Fitting a nanobody to a greasy, charged protein surface

A surface that mixes oily side chains with positive charges poses an awkward chemical problem: a binder must cover the oil without stranding the charges away from water. Our site, a largely helical face of tRNA 2-thiouridine synthesizing protein A from Rhodospirillaceae, was such a surface.

The target sequence: MTATDPPNADRTADRVLDARDLRCPLPVLRARKVLVGMEAGAVLEVCANDPASVEDFRRFCEQGAADLVAQHAEGDGLYRHWLRRRPA

The starting nanobody: QVQLVESGGGLAQAGGSLRLSCAASGRISDDDIMAWFRQPPGKEREFVAAGLFSAGFTYYADSVKGRFTISRDNAKNTVYLQMNSLKPEDTAVYYCAAVNLDGRNIGKDPLYWGQGTQVTVSS

The predicted pose of the binder on its target:
């Protein structure tokens, strides 16, 4: 399963964070704060409207903050990112 | 109520090093994020580095990863930015920021900003 594949249309996430109207780096930093309070293995969906968020969340996960499950560009300026809480 | 004061800026040669300090004059929560931003001449302010030190998490812009290191002193009153392998494109005013991520601040800029310290890197 690639980390970039979108989840199915039923949006299987344990928590949703609305990060629309936030600019770099606030979406990733806020996502990290939320993830710390979630159970290991749980999935956070982040909604953003900044196209830079795609690379931001990729870098964020490369730097060890979470596992990148999927990203999806909705085509209307909305971007969704699914992040898995890593084991401690 | 919190004031952030940057210091350590100045002139450096390409390939050199500088260490910036950010002293907080008030209470900052252990769960707050401390960050560095910079504003190059004629450009918008851009992210450099951030730390959520209570969780052992640091995060860097691609342009500085591997060259810059954010850290915090043991007393949790001073945040540092160690800048190595400096390049002329690192020339900017560097700002320290505290980011409050409590729910009331969703969608807001960082809550506290310092005054900035100039870094100039010559070739």
């Amino acid at each position: 399963m690639t980390a970039t594949d979108p989840p199915n249309a039923d949006r299987t996430a344990d928590r949703v964070l609305d990060a629309r109207d936030l600019r770099c780096p606030l979406p990733v930093l806020r996502a990290r704060k939320v993830l710390v309070g979630m159970e290991a293995g749980a999935v956070l969906e982040v909604c953003a409207n900044d196209p830079a968020s795609v690379e931001d969340f990729r870098r964020f996960c490369e730097q060890g903050a979470a596992d990148l499950v999927a990203q999806h560009a909705e085509g209307d300026g909305l971007y969704r990112h699914w992040l898995r809480r890593r084991p401690a | 109520q919190v004031q952030l004061v940057e210091s350590g800026g100045g002139l450096a040669q390409a390939g050199g090093s500088l260490r910036l300090s950010c002293a907080a004059s008030g209470r900052i929560s252990d769960d707050d994020i401390m960050a560095w931003f910079r504003q190059p001449p004629g450009k918008e302010r851009e992210f450099v580095a951030a730390g959520l030190f209570s969780a052992g998490f640091t995060y860097y812009a691609d342009s500085v990863k591997g060259r810059f290191t954010i850290s915090r002193d043991n007393a949790k009153n001073t945040v540092y930015l160690q800048m190595n392998s400096l390049k002329p494109e690192d020339t900017a005013v560097y700002y320290c920021a505290a980011v409050n991520l409590d729910g009331r601040n969703i969608g807001k800029d960082p809550l506290y900003w310092g005054q900035g310290t100039q870094v100039t890197v010559s070739s």

Every structure and binding outcome here came from computer prediction, and none was measured. Numbering runs sequentially along each chain, without antibody conventions. Changed residues are always the binder's, and the partners they touched are the target's. Each round was compared with the parent sequence, the best design up to then.

Round one changed G to A at position 51 and V to Y at position 99. The glycine had no steady partner, and the valine in CDR3 only grazed L26. Given these changes, the binder was predicted to bind better, and it became the parent sequence. Y99 packed against target L26, plausibly thanks to its longer reach. A51 made no steady contact, though an indirect contribution remained possible.

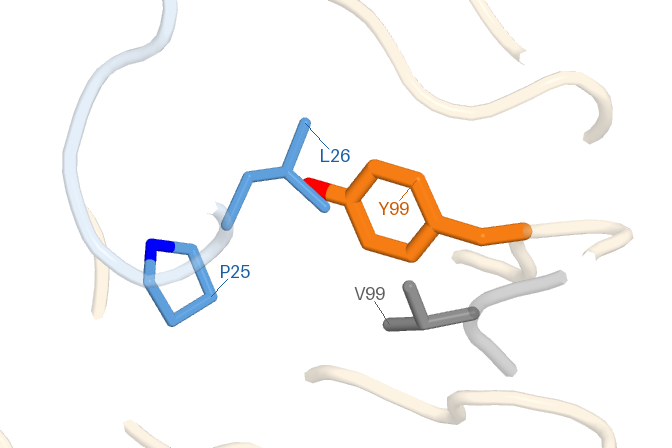
V to Y at position 99 near target P25 and L26, with the old side chain gray, the new one orange and target residues blue. These views use one predicted model apiece and draw its polar contacts as dashes; a bond that most other predictions lack is treated as absent in the text.

Round two tried Y to L at position 59 and K to D at position 108. The CDR2 tyrosine had touched C24 and V28 and hydrogen-bonded to D56, while the CDR3 lysine lay against D21 and L22. In this binder, the pair reduced predicted binding. The pose shifted, with L59 against C24, P25 and D56, and D108 meeting L26 and forming a salt bridge with R30. That bridge apparently could not repay the losses, which included the tyrosine's hydrogen bond.

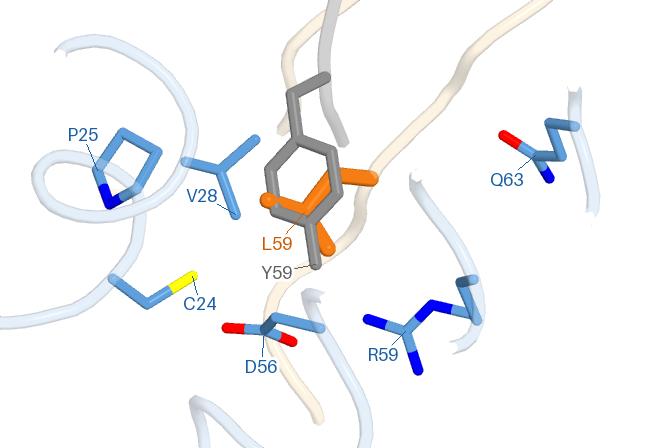
Y to L at position 59, with target C24, P25, V28 and D56.

Round three combined D to F at position 31, Y to K at position 99, D to E at position 102 and I to L at position 106. Y99 had packed on L26, D31 had brushed K33, I106 had brushed L26 and R30, and D102 had no steady partner. Seemingly, predicted affinity was about the same, so the parent sequence stayed. K99 still packed on L26, suggesting that a long carbon chain could replace the ring. E102 paired with K33, but binder Y59 lost its hydrogen bond, so gains and losses may have cancelled.

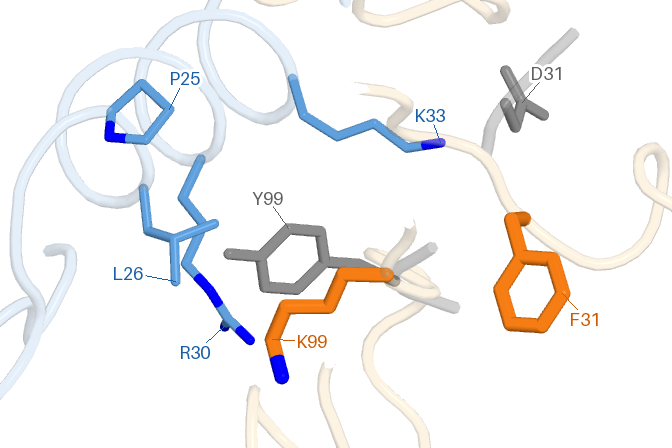
Y to K at position 99 and D to F at position 31, with target L26, R30 and K33.

Round four took Y to H at position 59 and K to I at position 108, replacing the partners of C24, V28 and D56, and of D21 and L22. For this variant, predicted affinity fell sharply. The model could not place the binder reliably, leaving no contacts to interpret. Histidine may have been too short to do tyrosine's job.

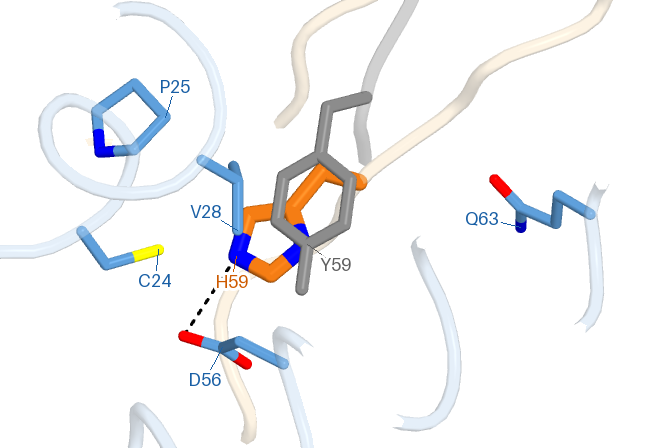
Y to H at position 59, with target C24, V28 and D56.

Round five brought I to V at position 33, N to K at position 100, R to Y at position 104 and G to R at position 107. I33 had packed on L29, G107 had skimmed L22, L26 and R30, and the others had no steady partners. With these changes, the binder was expected to bind better, and all were carried forward. V33 kept L29, Y104 packed on K33, and the unchanged binder I106 settled against L26. K100 and R107 contributed little direct contact. Better seating of CDR3 was a plausible reason, though no single change could take credit.

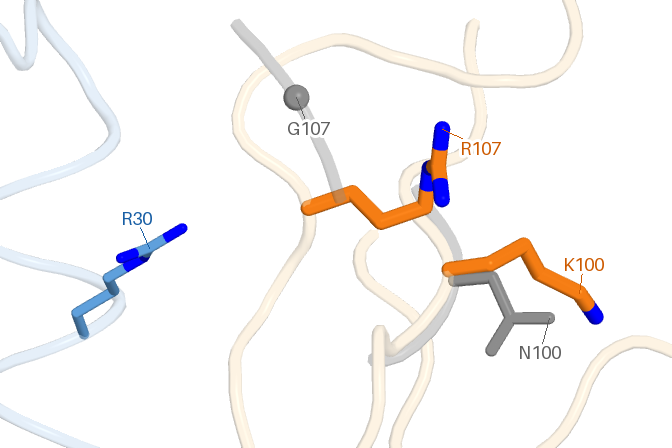
G to R at position 107 and N to K at position 100 near target R30, with the old binder laid onto the new pose.

Round six changed F to K at position 57 and Y to R at position 59. The phenylalanine had rested among V28, L29, R32, F60 and A65, while the tyrosine touched V28 and hydrogen-bonded to D56 and R59. Here the changes greatly reduced predicted binding, and no dependable pose emerged. Putting positive charges on an oily patch bordered by arginines was probably costly.

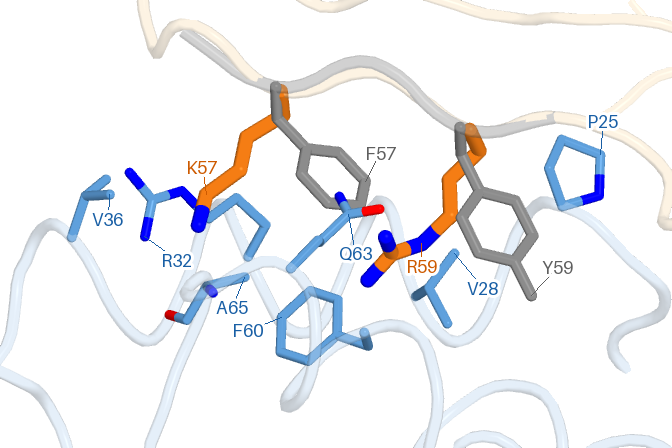
Y to R at position 59 and F to K at position 57 near target V28, R32 and F60, with the variant laid onto the earlier pose.

Round seven tried I to M at position 106 and K to D at position 108. I106 by then packed on L26, L29, R30 and K33, with a backbone hydrogen bond to R30, and K108 touched L22. Affinity, as modelled, was far lower. M106 only skimmed L22 and R30, while D108 moved against L26. The loop seemed to have lost its anchor, though either change could have dislodged it.

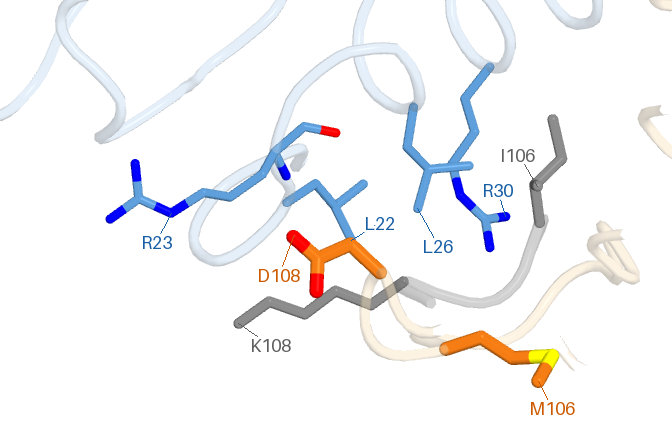
I to M at position 106 and K to D at position 108 near target L22, L26 and R30, with the old binder laid onto the new pose.

Round eight changed D to V at position 31 and L to Y at position 101, where both old residues only grazed K33. For this variant, predicted affinity rose, making it the new parent sequence. Y101 packed on K33, V31 had no steady partner, and the neighbouring binder D32 formed a salt bridge with K33. A ring along the lysine's carbon chain and an acid at its tip may have suited both halves of that residue.

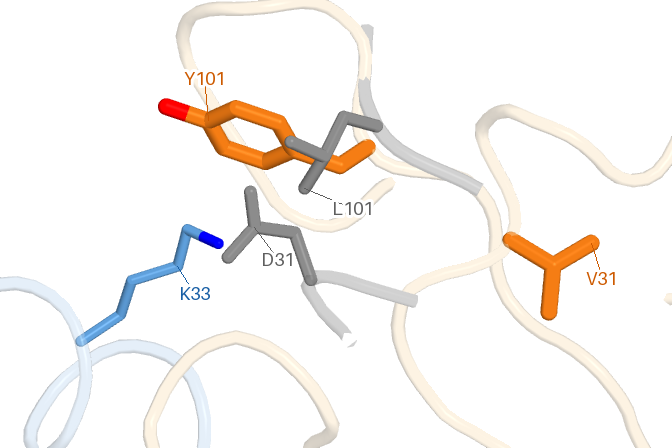
L to Y at position 101 and D to V at position 31, with target K33.

Round nine combined Y to V at position 59, Y to R at position 99, Y to T at position 101 and K to I at position 108. Y59 had packed on V28, F60 and Q63 and hydrogen-bonded to the D56 backbone; the others touched L26, K33 and L22, respectively. So altered, the binder was predicted to bind far worse. It found no reliable placement, perhaps because so much aromatic surface vanished at once.

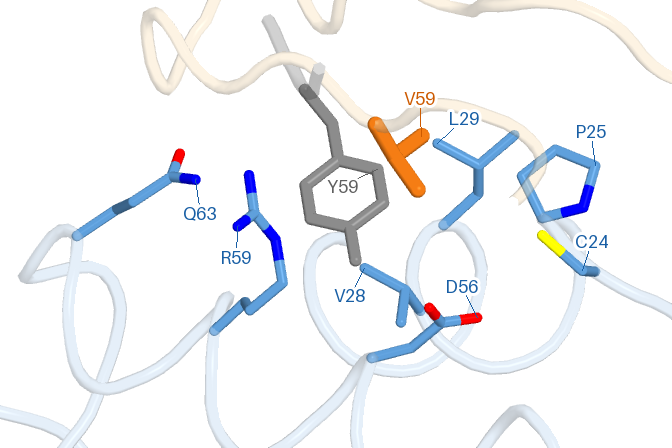
Y to V at position 59, with target V28, D56 and Q63.

Round ten made D to E at position 32, V to T at position 33, I to V at position 106 and R to K at position 107. D32 had paired with K33, V33 had touched L29, I106 had spanned L26 through K33, and R107 had brushed L26 and R30. These conservative changes cut predicted binding steeply. E32 and T33 kept their partners, but V106 reached only R30 and K107 had no steady contact. Losing the isoleucine's packing seemed the likeliest cause.

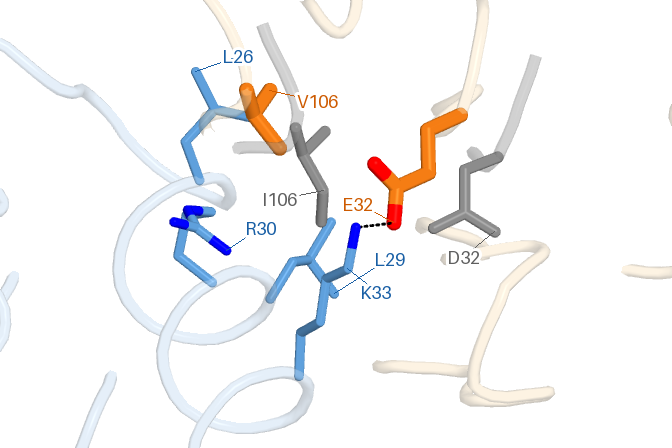
I to V at position 106 and D to E at position 32, with target L26, L29, R30 and K33.

Round eleven tried D to Q at position 32 and N to W at position 105, replacing the salt bridge to K33 and a contact with R30. The variant's computed affinity was much lower. Q32 scarcely reached K33. W105 touched L17, R30 and V34, but binder I106 lost its packing on R30, so the bulky ring may have displaced its neighbour.

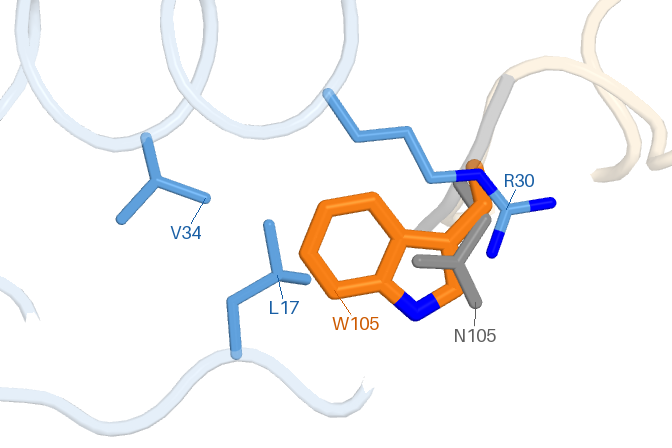
N to W at position 105, with target L17, R30 and V34.

Round twelve again used D to Q at position 32, beside K33, now with K to S at position 108, which had touched L22. Predicted affinity stayed about level, and the parent sequence was retained. Q32 hydrogen-bonded to K33, and S108 just brushed L26. Apparently a neutral polar partner could serve K33, and the long lysine at 108 was dispensable here.

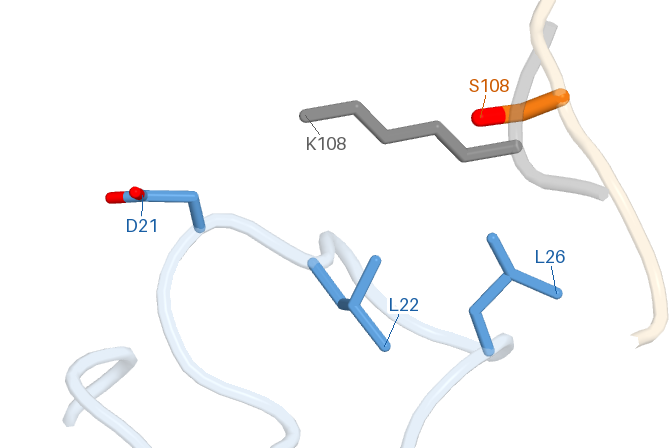
K to S at position 108, with target D21, L22 and L26.

Round thirteen changed L to Y at position 52 and I to R at position 106. The CDR2 leucine had packed on L29 and R32, and the isoleucine on L26, L29, R30 and K33. Given this pair, the binder was expected to bind far worse. Y52 kept its partners and added a hydrogen bond to the L29 backbone, but R106 retained only the backbone bond to R30. A positive charge probably fitted poorly among leucines and basic residues.

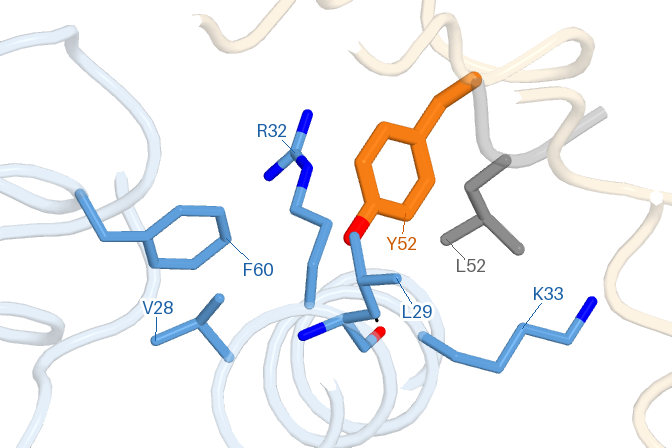
L to Y at position 52, with target L29, R32 and K33.

Round fourteen tried A to V at position 55 and Y to F at position 101, whose old residues touched V36 and K33, respectively. In this binder, the changes reduced predicted binding. V55 kept V36, and F101 spread across L26, R30 and K33. However, binder I106 left L26 and binder S54 lost its hydrogen bond to K33, so the new packing may have come at the expense of better contacts.

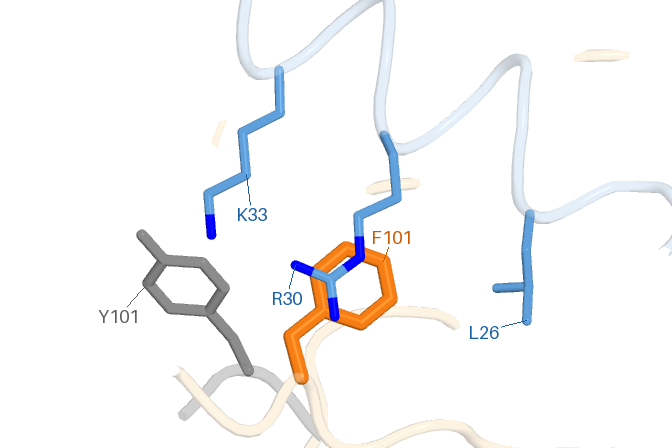
Y to F at position 101, with target L26, R30 and K33.

Round fifteen combined A to W at position 50, L to V at position 52, F to Q at position 57 and Y to W at position 101. A50 had touched P25, L52 and F57 had shared L29 and R32, F57 also reached F60 and A65, and Y101 lay on K33. Modelled affinity was far lower, with no trustworthy pose. Crowding at P25 and loss of the phenylalanine were both plausible causes.

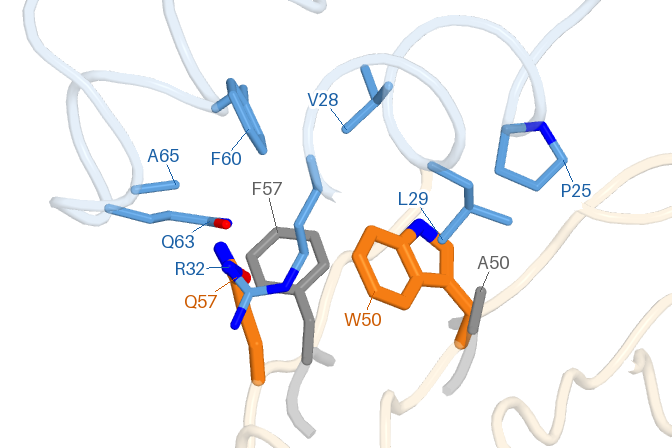
F to Q at position 57 and A to W at position 50, with target P25, L29, R32 and F60.

Round sixteen made F to T at position 57, which had covered L29, R32, F60 and A65, and I to L at position 106, which had spanned L26 through K33. For this variant, predicted affinity fell. T57 hydrogen-bonded to R32 and kept F60 but lost L29 and A65, while L106 made only glancing contacts. Leucine had seemed tolerable in round three, but isoleucine had not yet settled in then, so shape probably mattered more now.

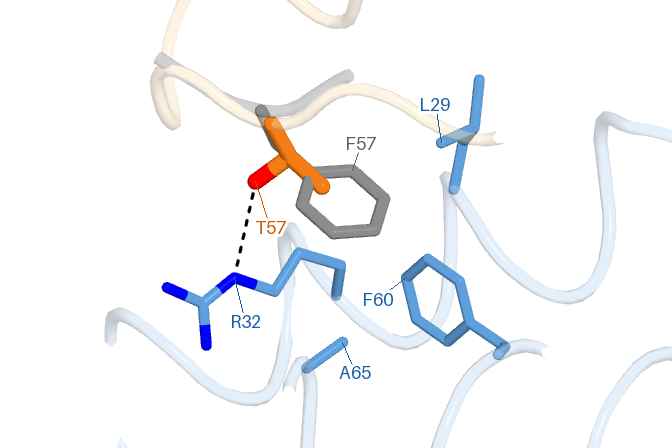
F to T at position 57, with target L29, R32, F60 and A65.

Round seventeen paired D to Q at position 32, the salt bridge to K33, with I to F at position 106, the packing around L26 and R30. With these, the binder was predicted to bind far worse. Q32 hardly touched K33, and F106 kept only the backbone bond to R30. Since glutamine had been tolerated in round twelve, suspicion fell on the ring's fit.

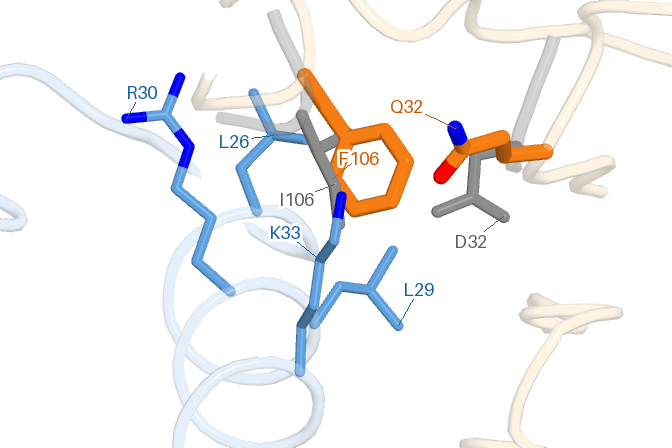
I to F at position 106 and D to Q at position 32, with target L26, L29, R30 and K33.

Round eighteen changed S to I at position 54 and Y to G at position 59. The serine had hydrogen-bonded to K33, and the tyrosine had engaged V28, D56, F60 and Q63. Together the changes greatly weakened predicted binding. Neither new residue held a steady contact, the pose shifted, and binder D32 lost its salt bridge. CDR2 had probably lost too much support.

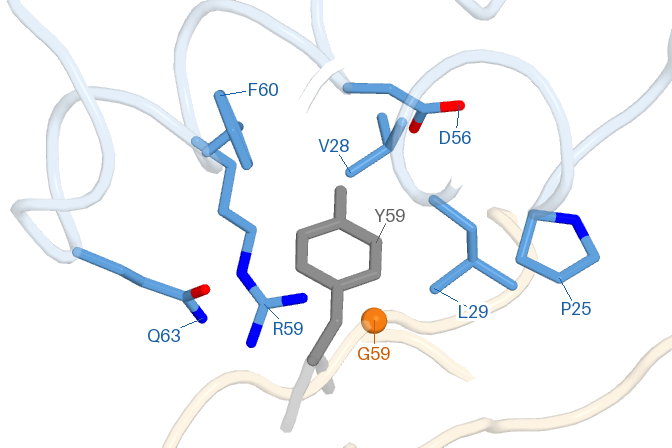
Y to G at position 59, with target V28, D56, F60 and Q63.

Round nineteen tried I to E at position 106, which had packed from L26 to K33, and R to K at position 107, which had grazed L26 and R30. Seemingly, predicted affinity was lower. E106 only brushed R30, and K107 sat near the like charge of R20. Even beside an arginine, an acid appeared a poor substitute for snug oily packing.

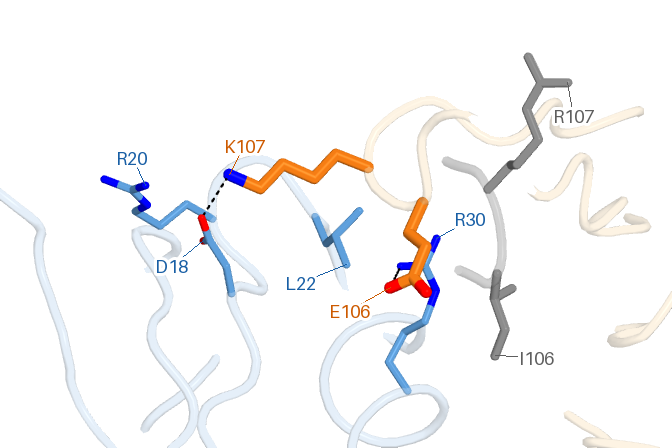
I to E at position 106 and R to K at position 107 near target R20 and R30, with the old binder laid onto the new pose.

The best design was therefore the one from round eight, which also carried the changes from rounds one and five. It was predicted to bind far better than the start, with a confidently modelled interface.

The final sequence: QVQLVESGGGLAQAGGSLRLSCAASGRISDVDVMAWFRQPPGKEREFVAAALFSAGFTYYADSVKGRFTISRDNAKNTVYLQMNSLKPEDTAVYYCAAYKYDGYNIRKDPLYWGQGTQVTVSS

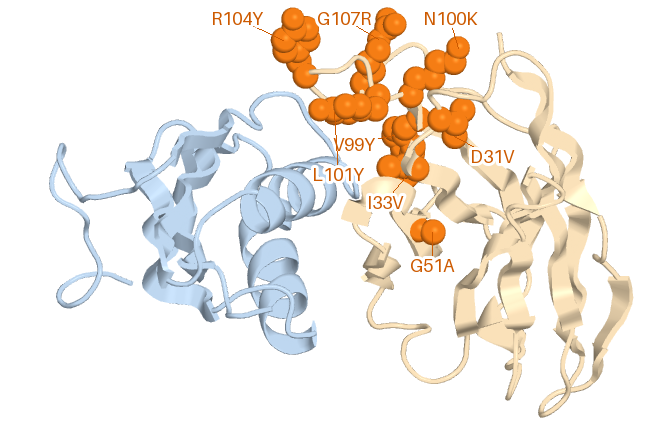
The whole final complex, with the target pale blue, the binder pale orange and side chains that differ from the start as orange spheres.

What did this target want? The predictions favored aromatic rings at binder positions 57 and 59, covering target V28, L29, R32 and F60, with the tyrosine also bonding to D56. In CDR3 they favored isoleucine at 106, fitted against L26, L29, R30 and K33, and a long side chain at 99 reaching L26. Target K33 was best served by tyrosine at 101 and polar partners at 32 and 54. The binder's framework completed the interface, with F47 on C24 and P25, and D62 paired with R59.

The predictions argued against shrinking or charging positions 57 and 59, reshaping 106 once it was seated, or adding bulk at 50 or 105. Because changes always came in groups, these are inferences, firmest at 57, 59 and 106. Overall, the predictions favored close-fitting oily contacts, whose loss a new salt bridge or hydrogen bond generally did not repay.